Researcher: The target is a helix-turn-helix domain containing protein: MKTQTSQNERILRHLRTAGSITWVEASDSYGVRSLTRRIRDLRDLGHQIIAETKAHKVTGQRYVRYHLVESPAQRAAA

The starting binder is a nanobody: QVKLEESGGGLVQAGRSLRLSCAASEHFSSYSIMGWFRQAPGKERESVAVISASGDSTSYADSVKGRFTISRDNAKKTLYLQMNSLKPEDTAVYYCAAYDISRRGWVSWGQGTQVTVSS

Here is the predicted structure of the unmutated complex.
Amino acid sequence: MKTQTSQNERILRHLRTAGSITWVEASDSYGVRSLTRRIRDLRDLGHQIIAETKAHKVTGQRYVRYHLVESPAQRAAA
Amino acid sequence: QVKLEESGGGLVQAGRSLRLSCAASEHFSSYSIMGWFRQAPGKERESVAVISASGDSTSYADSVKGRFTISRDNAKKTLYLQMNSLKPEDTAVYYCAAYDISRRGWVSWGQGTQVTVSS
């Protein structure tokens, strides 16, 4: 659907710019309600995205931060 | 900079298994996202599998899903790739790498281990 594709593009742009995203950031910045589905769509397109479960330092509440870990094409540096 | 050293490569027949290991010399392996990459002759290096620092989250290339398993032992500072049901298309030099979240990049690479799968 056009709306899902547009959300995928916004999430990908955020990941490329900031390196990672949480549910709250996706909701507040882009109105995205299902970040997990957007991440799955991006993974299906070949983007390497890894989830980290974290605990809020003050409250102890657990949340997930998704990292874009794509590497540019690289040759051995040696 | 963390030093990474791969081992476990070799020549195997299609359908067989290999297990690659990657030893890390420093604390990066305990706090770093890590991954396996491969490069076949004439091709660009491609991601094979990635694992979170805790080991709780993994991601695989479509071509290896269901056949390869990435894992890590943070106490031993070692990353593993279990490669089952190997195919000739898996022939490549396999590289271990560590991702630096603050630099947002794969900043440390091993020298690679050759895996050759014969039909």
């Amino acid at each position: 659907m056009k709306t899902q594709t547009s959300q995928n593009e916004r999430i990908l742009r955020h990941l490329r710019t900031a390196g990672s995203i949480t549910w709250v950031e996706a909701s507040d910045s882009y109105g995205v309600r299902s970040l997990t589905r957007r991440i799955r769509d991006l993974r299906d397109l070949g983007h390497q995205i890894i989830a980290e479960t974290k605990a809020h330092k003050v409250t102890g509440q657990r949340y997930v931060r998704y990292h874009l870990v794509e590497s540019p094409a690289q040759r051995a540096a040696a | 900079q963390v030093k990474l050293e791969e081992s476990g490569g070799g020549l195997v027949q299609a359908g067989r298994s290999l297990r690659l290991s990657c030893a890390a010399s420093e604390h990066f392996s305990s706090y770093s996202i890590m991954g396996w990459f491969r490069q076949a002759p004439g091709k660009e290096r491609e991601s094979v599998a990635v694992i979170s620092a805790s080991g709780d989250s993994t991601s695989y290339a479509d071509s290896v899903k269901g056949r390869f398993t990435i894992s890590r032992d943070n106490a031993k500072k070692t990353l593993y790739l279990q490669m089952n049901s190997l195919k000739p298309e898996d022939t490549a030099v396999y590289y271990c790498a560590a991702y630096d979240i603050s630099r947002r990049g794969w900043v440390s690479w091993g020298q690679g281990t050759q895996v050759t799968v014969s039909s």

How does it sit?

Modeller: Every structure and binding effect here is computed, not measured. Numbering is sequential along each chain. Binder I33, V50, S57 and I101 cover a strand surface around target I50 and H67, while binder Y99 and W106 rest on target V69. Binder S47 and S59 hydrogen-bond to target Q48, and binder S57, Y99 and R104 to the target's backbone.

Researcher: What do the binder mutations S52A, S59G and Y99L do?

Modeller: Predicted binding is greatly reduced, so the start remains the working design. No reliable pose emerges. Leucine lacks the hydroxyl with which Y99 could bond to target L68's backbone, and glycine has no side chain for target Q48, but the effects cannot be separated.

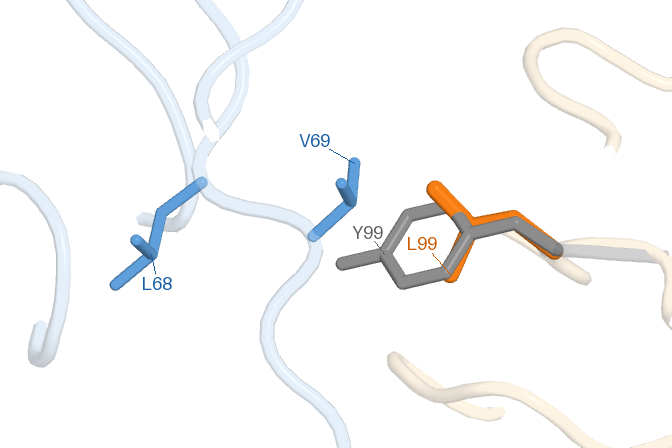
Y99L overlaid on the earlier pose by target L68 and V69, with the old side chain gray, the new orange and the target's residues blue. Only one of the repeated predictions is pictured each time, with dashes for its possible hydrogen bonds; the text follows the consensus of the predictions, so the two can differ.

Researcher: And I33N, Y99M and I101N?

Modeller: This variant is predicted to bind far more weakly, again with no dependable placement. Both isoleucines lay against target H67, and polar asparagines may cover that surface poorly, though Y99 is gone too.

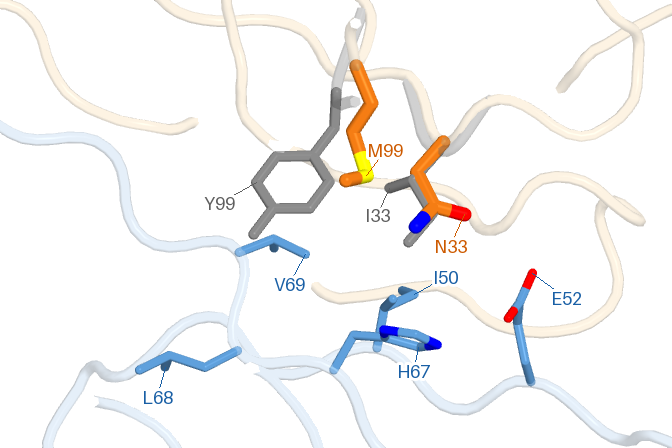
I33N and Y99M overlaid on the earlier pose near target I50, H67, L68 and V69.

Researcher: What about S52E, S57T and I101P?

Modeller: It is a poorer predicted binder. The new glutamate bonds to target T53's backbone, and proline still touches target H67. However, position 57 loses its backbone bond to target A51, and binder I33 and V50 leave target V69, which may outweigh the gains.

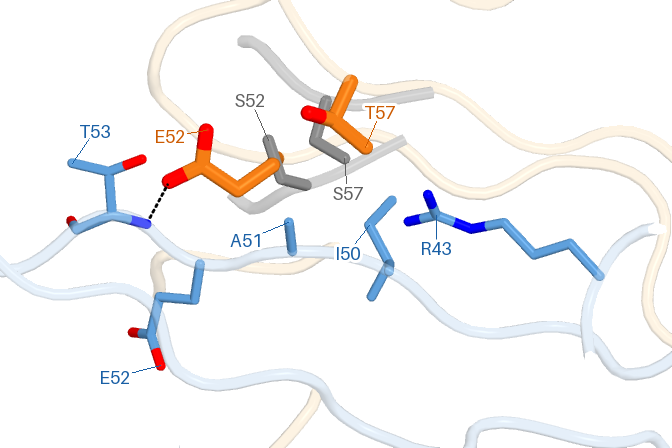
S57T and S52E near target I50, A51, E52 and T53.

Researcher: How do I33T, S57D and G105R fare?

Modeller: Predicted binding is improved, and this becomes the working design. D57 keeps serine's contacts with target I50 and A51 and adds a salt bridge to target R43, a plausible source of the gain. T33 trades some packing for a hydrogen bond to target E52, which binder A53's backbone now also reaches. R105 finds no lasting partner.

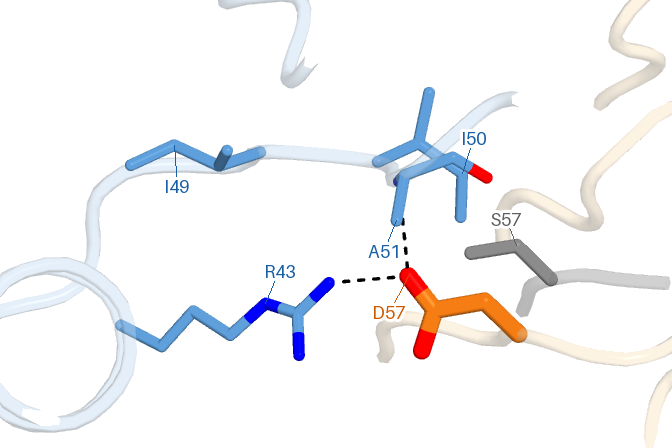
S57D beside target R43, I50 and A51.

Researcher: What follows from A53S, S59T and I101T?

Modeller: Predicted binding is stronger, so all three carry forward. S53 keeps the backbone bond to target E52 and adds one from its hydroxyl, a good partner for a carboxylate. T59 gives up the bond to target Q48, and T101 touches target H67 as isoleucine did. The extra bond may explain the gain, but this step doesn't isolate it.

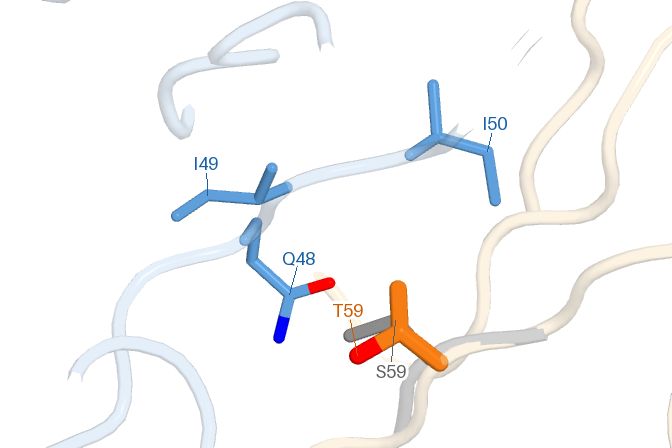
S59T near target Q48, I49 and I50.

Researcher: And T33I, restoring the original residue?

Modeller: It is predicted to bind more tightly and becomes the working design. Threonine touched target I50 and bonded to E52, whereas isoleucine packs against target I50, E52 and H67. Nonpolar coverage seems worth more here than that bond, so the earlier gain probably came despite I33T.

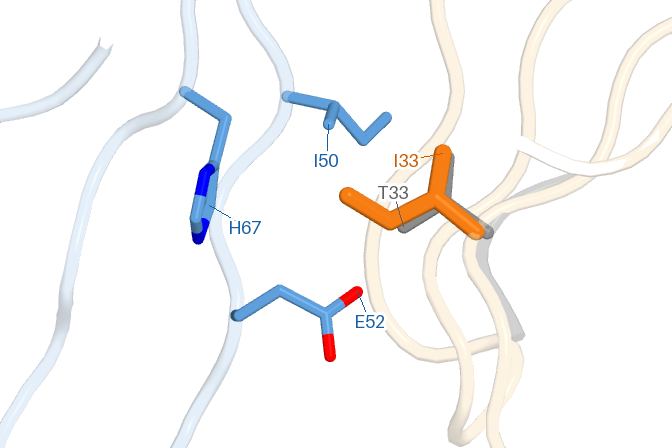
T33I against target I50, E52 and H67.

Researcher: What does D57T do alone?

Modeller: Predicted binding is much weaker, so D57 stays. Threonine keeps the backbone bond to target A51 but loses the salt bridge to R43 and the packing on I50. This single mutation supports the value of a negative charge beside that arginine.

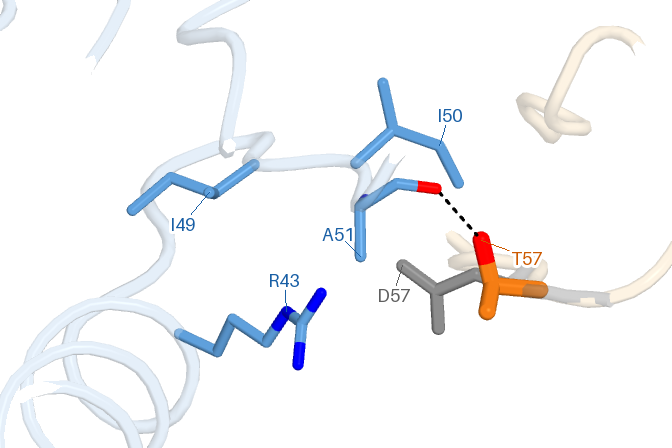
D57T beside target R43, I50 and A51.

Researcher: How about I51F, S53M and R105M?

Modeller: Together they are expected to hurt. M105 replaces a like-charge approach to target R75 with packing, and position 51 still only grazes the target. But M53 loses both bonds to target E52, and binder I33, V50 and R104 each lose a contact, apparently the greater cost.

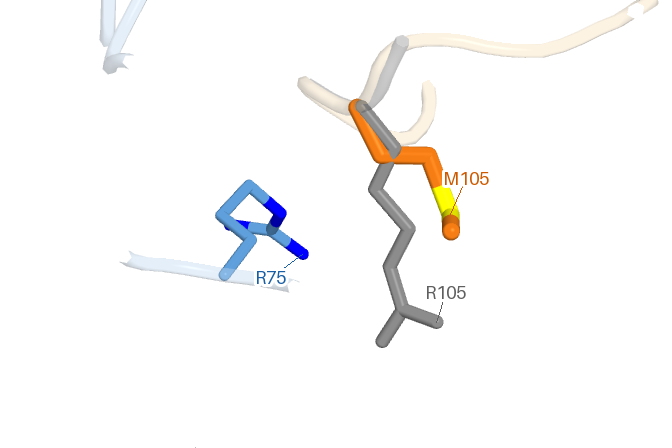
R105M next to target R75.

Researcher: And D57W, R104Y and R105P?

Modeller: That is a far poorer predicted binder, with no trustworthy pose. Tryptophan cannot form the salt bridge to target R43, and the arginine that bonded to target T17's backbone is gone. Proline might also distort the loop.

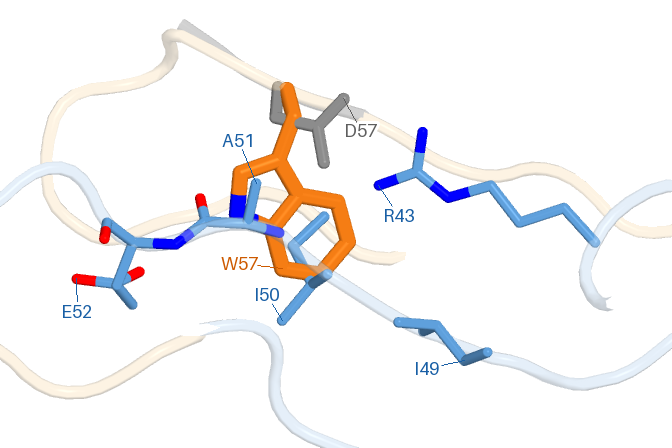
D57W overlaid on the earlier pose near target R43, I50 and A51.

Researcher: What happens with I51M, Y99H and R104Q?

Modeller: Predicted binding is sharply reduced. H99 still lies on target V69 but misses L68's backbone, perhaps because it is shorter than tyrosine. Q104 bonds to the backbone of target A18 instead of T17, and M51 remains marginal. The lost tyrosine bond is a plausible cause, though unproven.

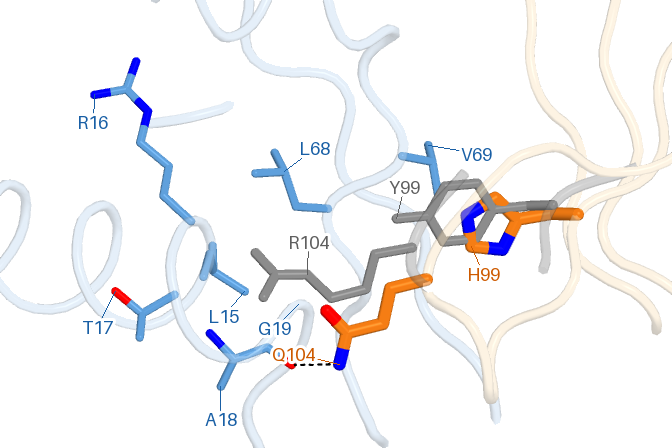
R104Q and Y99H near target T17, A18, G19, L68 and V69.

Researcher: What about I33L, S52N and R104M?

Modeller: The variant is predicted to bind more weakly. L33 keeps isoleucine's partners, and N52 gains a bond to target A51's backbone. M104, whose side chain cannot donate a hydrogen bond, loses target T17 and G19 and only brushes A18. That is the most visible loss.

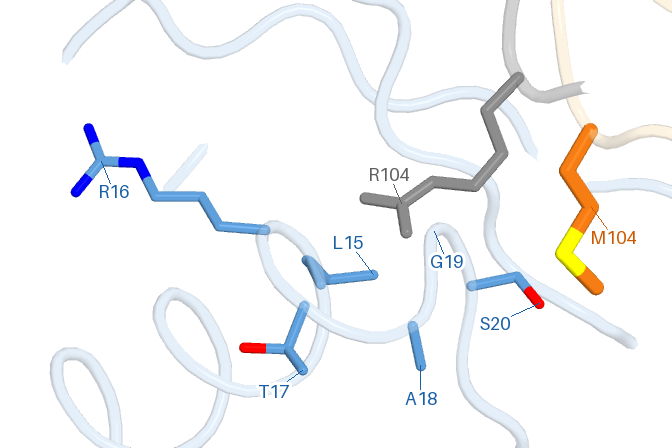
R104M by target T17, A18 and G19.

Researcher: And I33A, S52K and T59S?

Modeller: These are expected to hurt greatly, and no convincing pose forms. Alanine is probably too small to span target I50, E52 and H67. Lysine may crowd the strand, and serine lacks the methyl of T59, which in the working design rests on target R43.

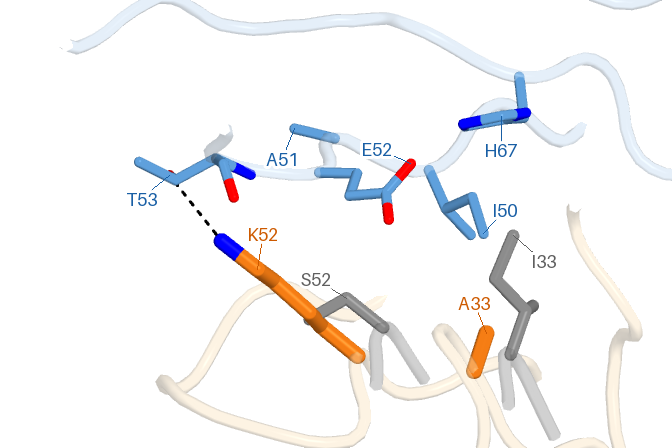
S52K and I33A overlaid on the earlier pose near target I50, E52 and H67.

Researcher: What does S53R do by itself?

Modeller: Predicted binding is weaker. Arginine might seem a natural partner for target E52, yet no salt bridge forms. The backbone bond survives while the side-chain bond disappears, suggesting that a short hydroxyl fits this spacing better.

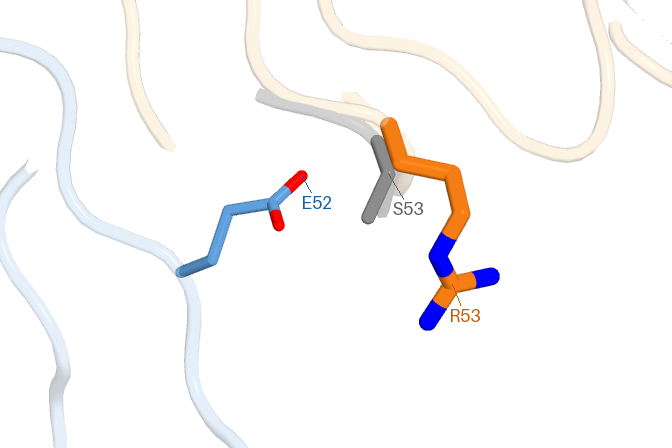
S53R beside target E52.

Researcher: How do I33W, T59I and Y99M fare?

Modeller: Predicted binding is far weaker. The pose shifts, possibly to accommodate tryptophan, which bonds to target A51's backbone but leaves E52 and H67. I59 stays on target R43, while M99 packs without bonding to target L68. Binder S53 also loses both bonds to target E52.

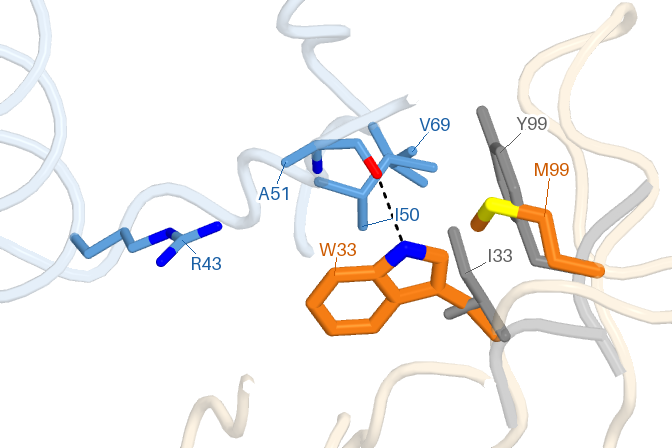
I33W and Y99M near target I50, A51 and V69, with the old binder overlaid on the new pose.

Researcher: And D56S?

Modeller: Predicted binding is essentially unchanged, and the working design keeps D56. Aspartate had no stable contact and serine only skims target T53, so this position seems peripheral.

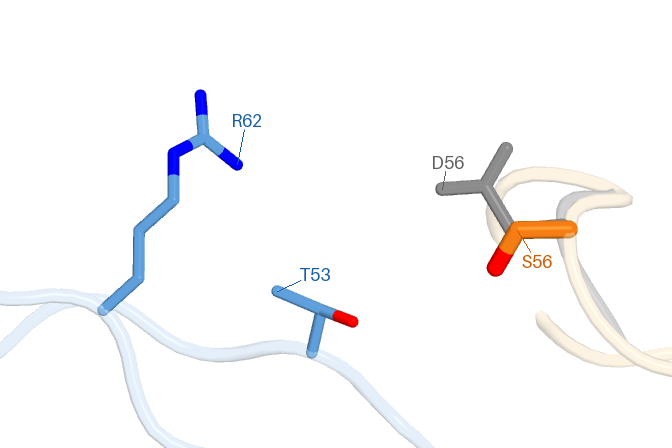
D56S near target T53 and R62.

Researcher: What about I33F, V50A and T101I?

Modeller: It is a poorer predicted binder. F33 reaches target V69 just as the smaller A50 loses it, and I101 still touches target H67. Binder S53 loses its bonds to target E52, and binder D57 leaves target I50. Redistributing bulk may disturb these neighbouring contacts.

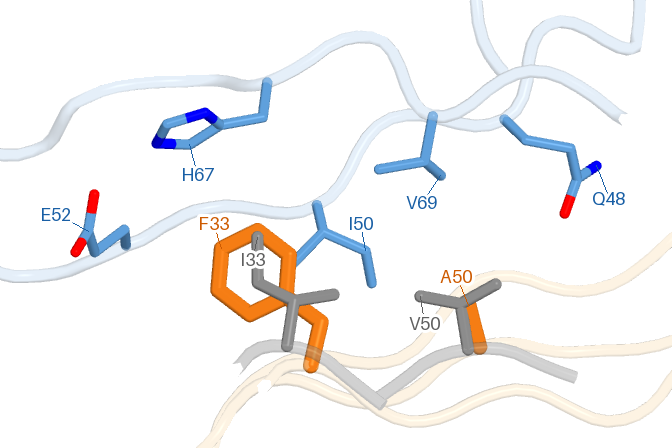
I33F and V50A near target I50, E52, H67 and V69.

Researcher: Which design comes out best overall?

Modeller: The one from the T33I step, carrying A53S, S57D, S59T, I101T and G105R. It is predicted to bind far more tightly than the start, with moderate confidence in the interface.

Its sequence is: QVKLEESGGGLVQAGRSLRLSCAASEHFSSYSIMGWFRQAPGKERESVAVISSSGDDTTYADSVKGRFTISRDNAKKTLYLQMNSLKPEDTAVYYCAAYDTSRRRWVSWGQGTQVTVSS

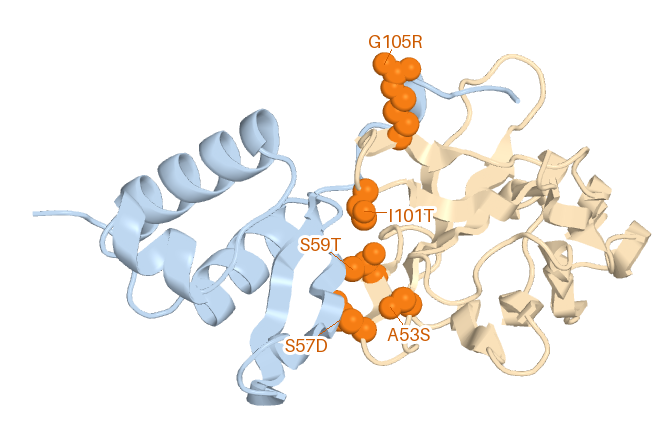
The final complex, with the target pale blue, the binder pale orange and side chains differing from the start as orange spheres.

Researcher: So what does this target want from a binder?

Modeller: The predictions favor nonpolar cover over target I50, H67 and V69, supplied by binder I33, V50 and W106, with polar anchors around it. Single mutations support isoleucine at binder position 33, aspartate at 57 facing target R43, and serine at 53 facing target E52. Binder Y99 and R104, which bond to the target's backbone, look worth keeping, although they only changed alongside other residues.

The predictions disfavor removing the charge at 57, putting long side chains at 53 and, less certainly, making 33 tiny or aromatic. New contacts rarely seem to repay the loss of those anchors.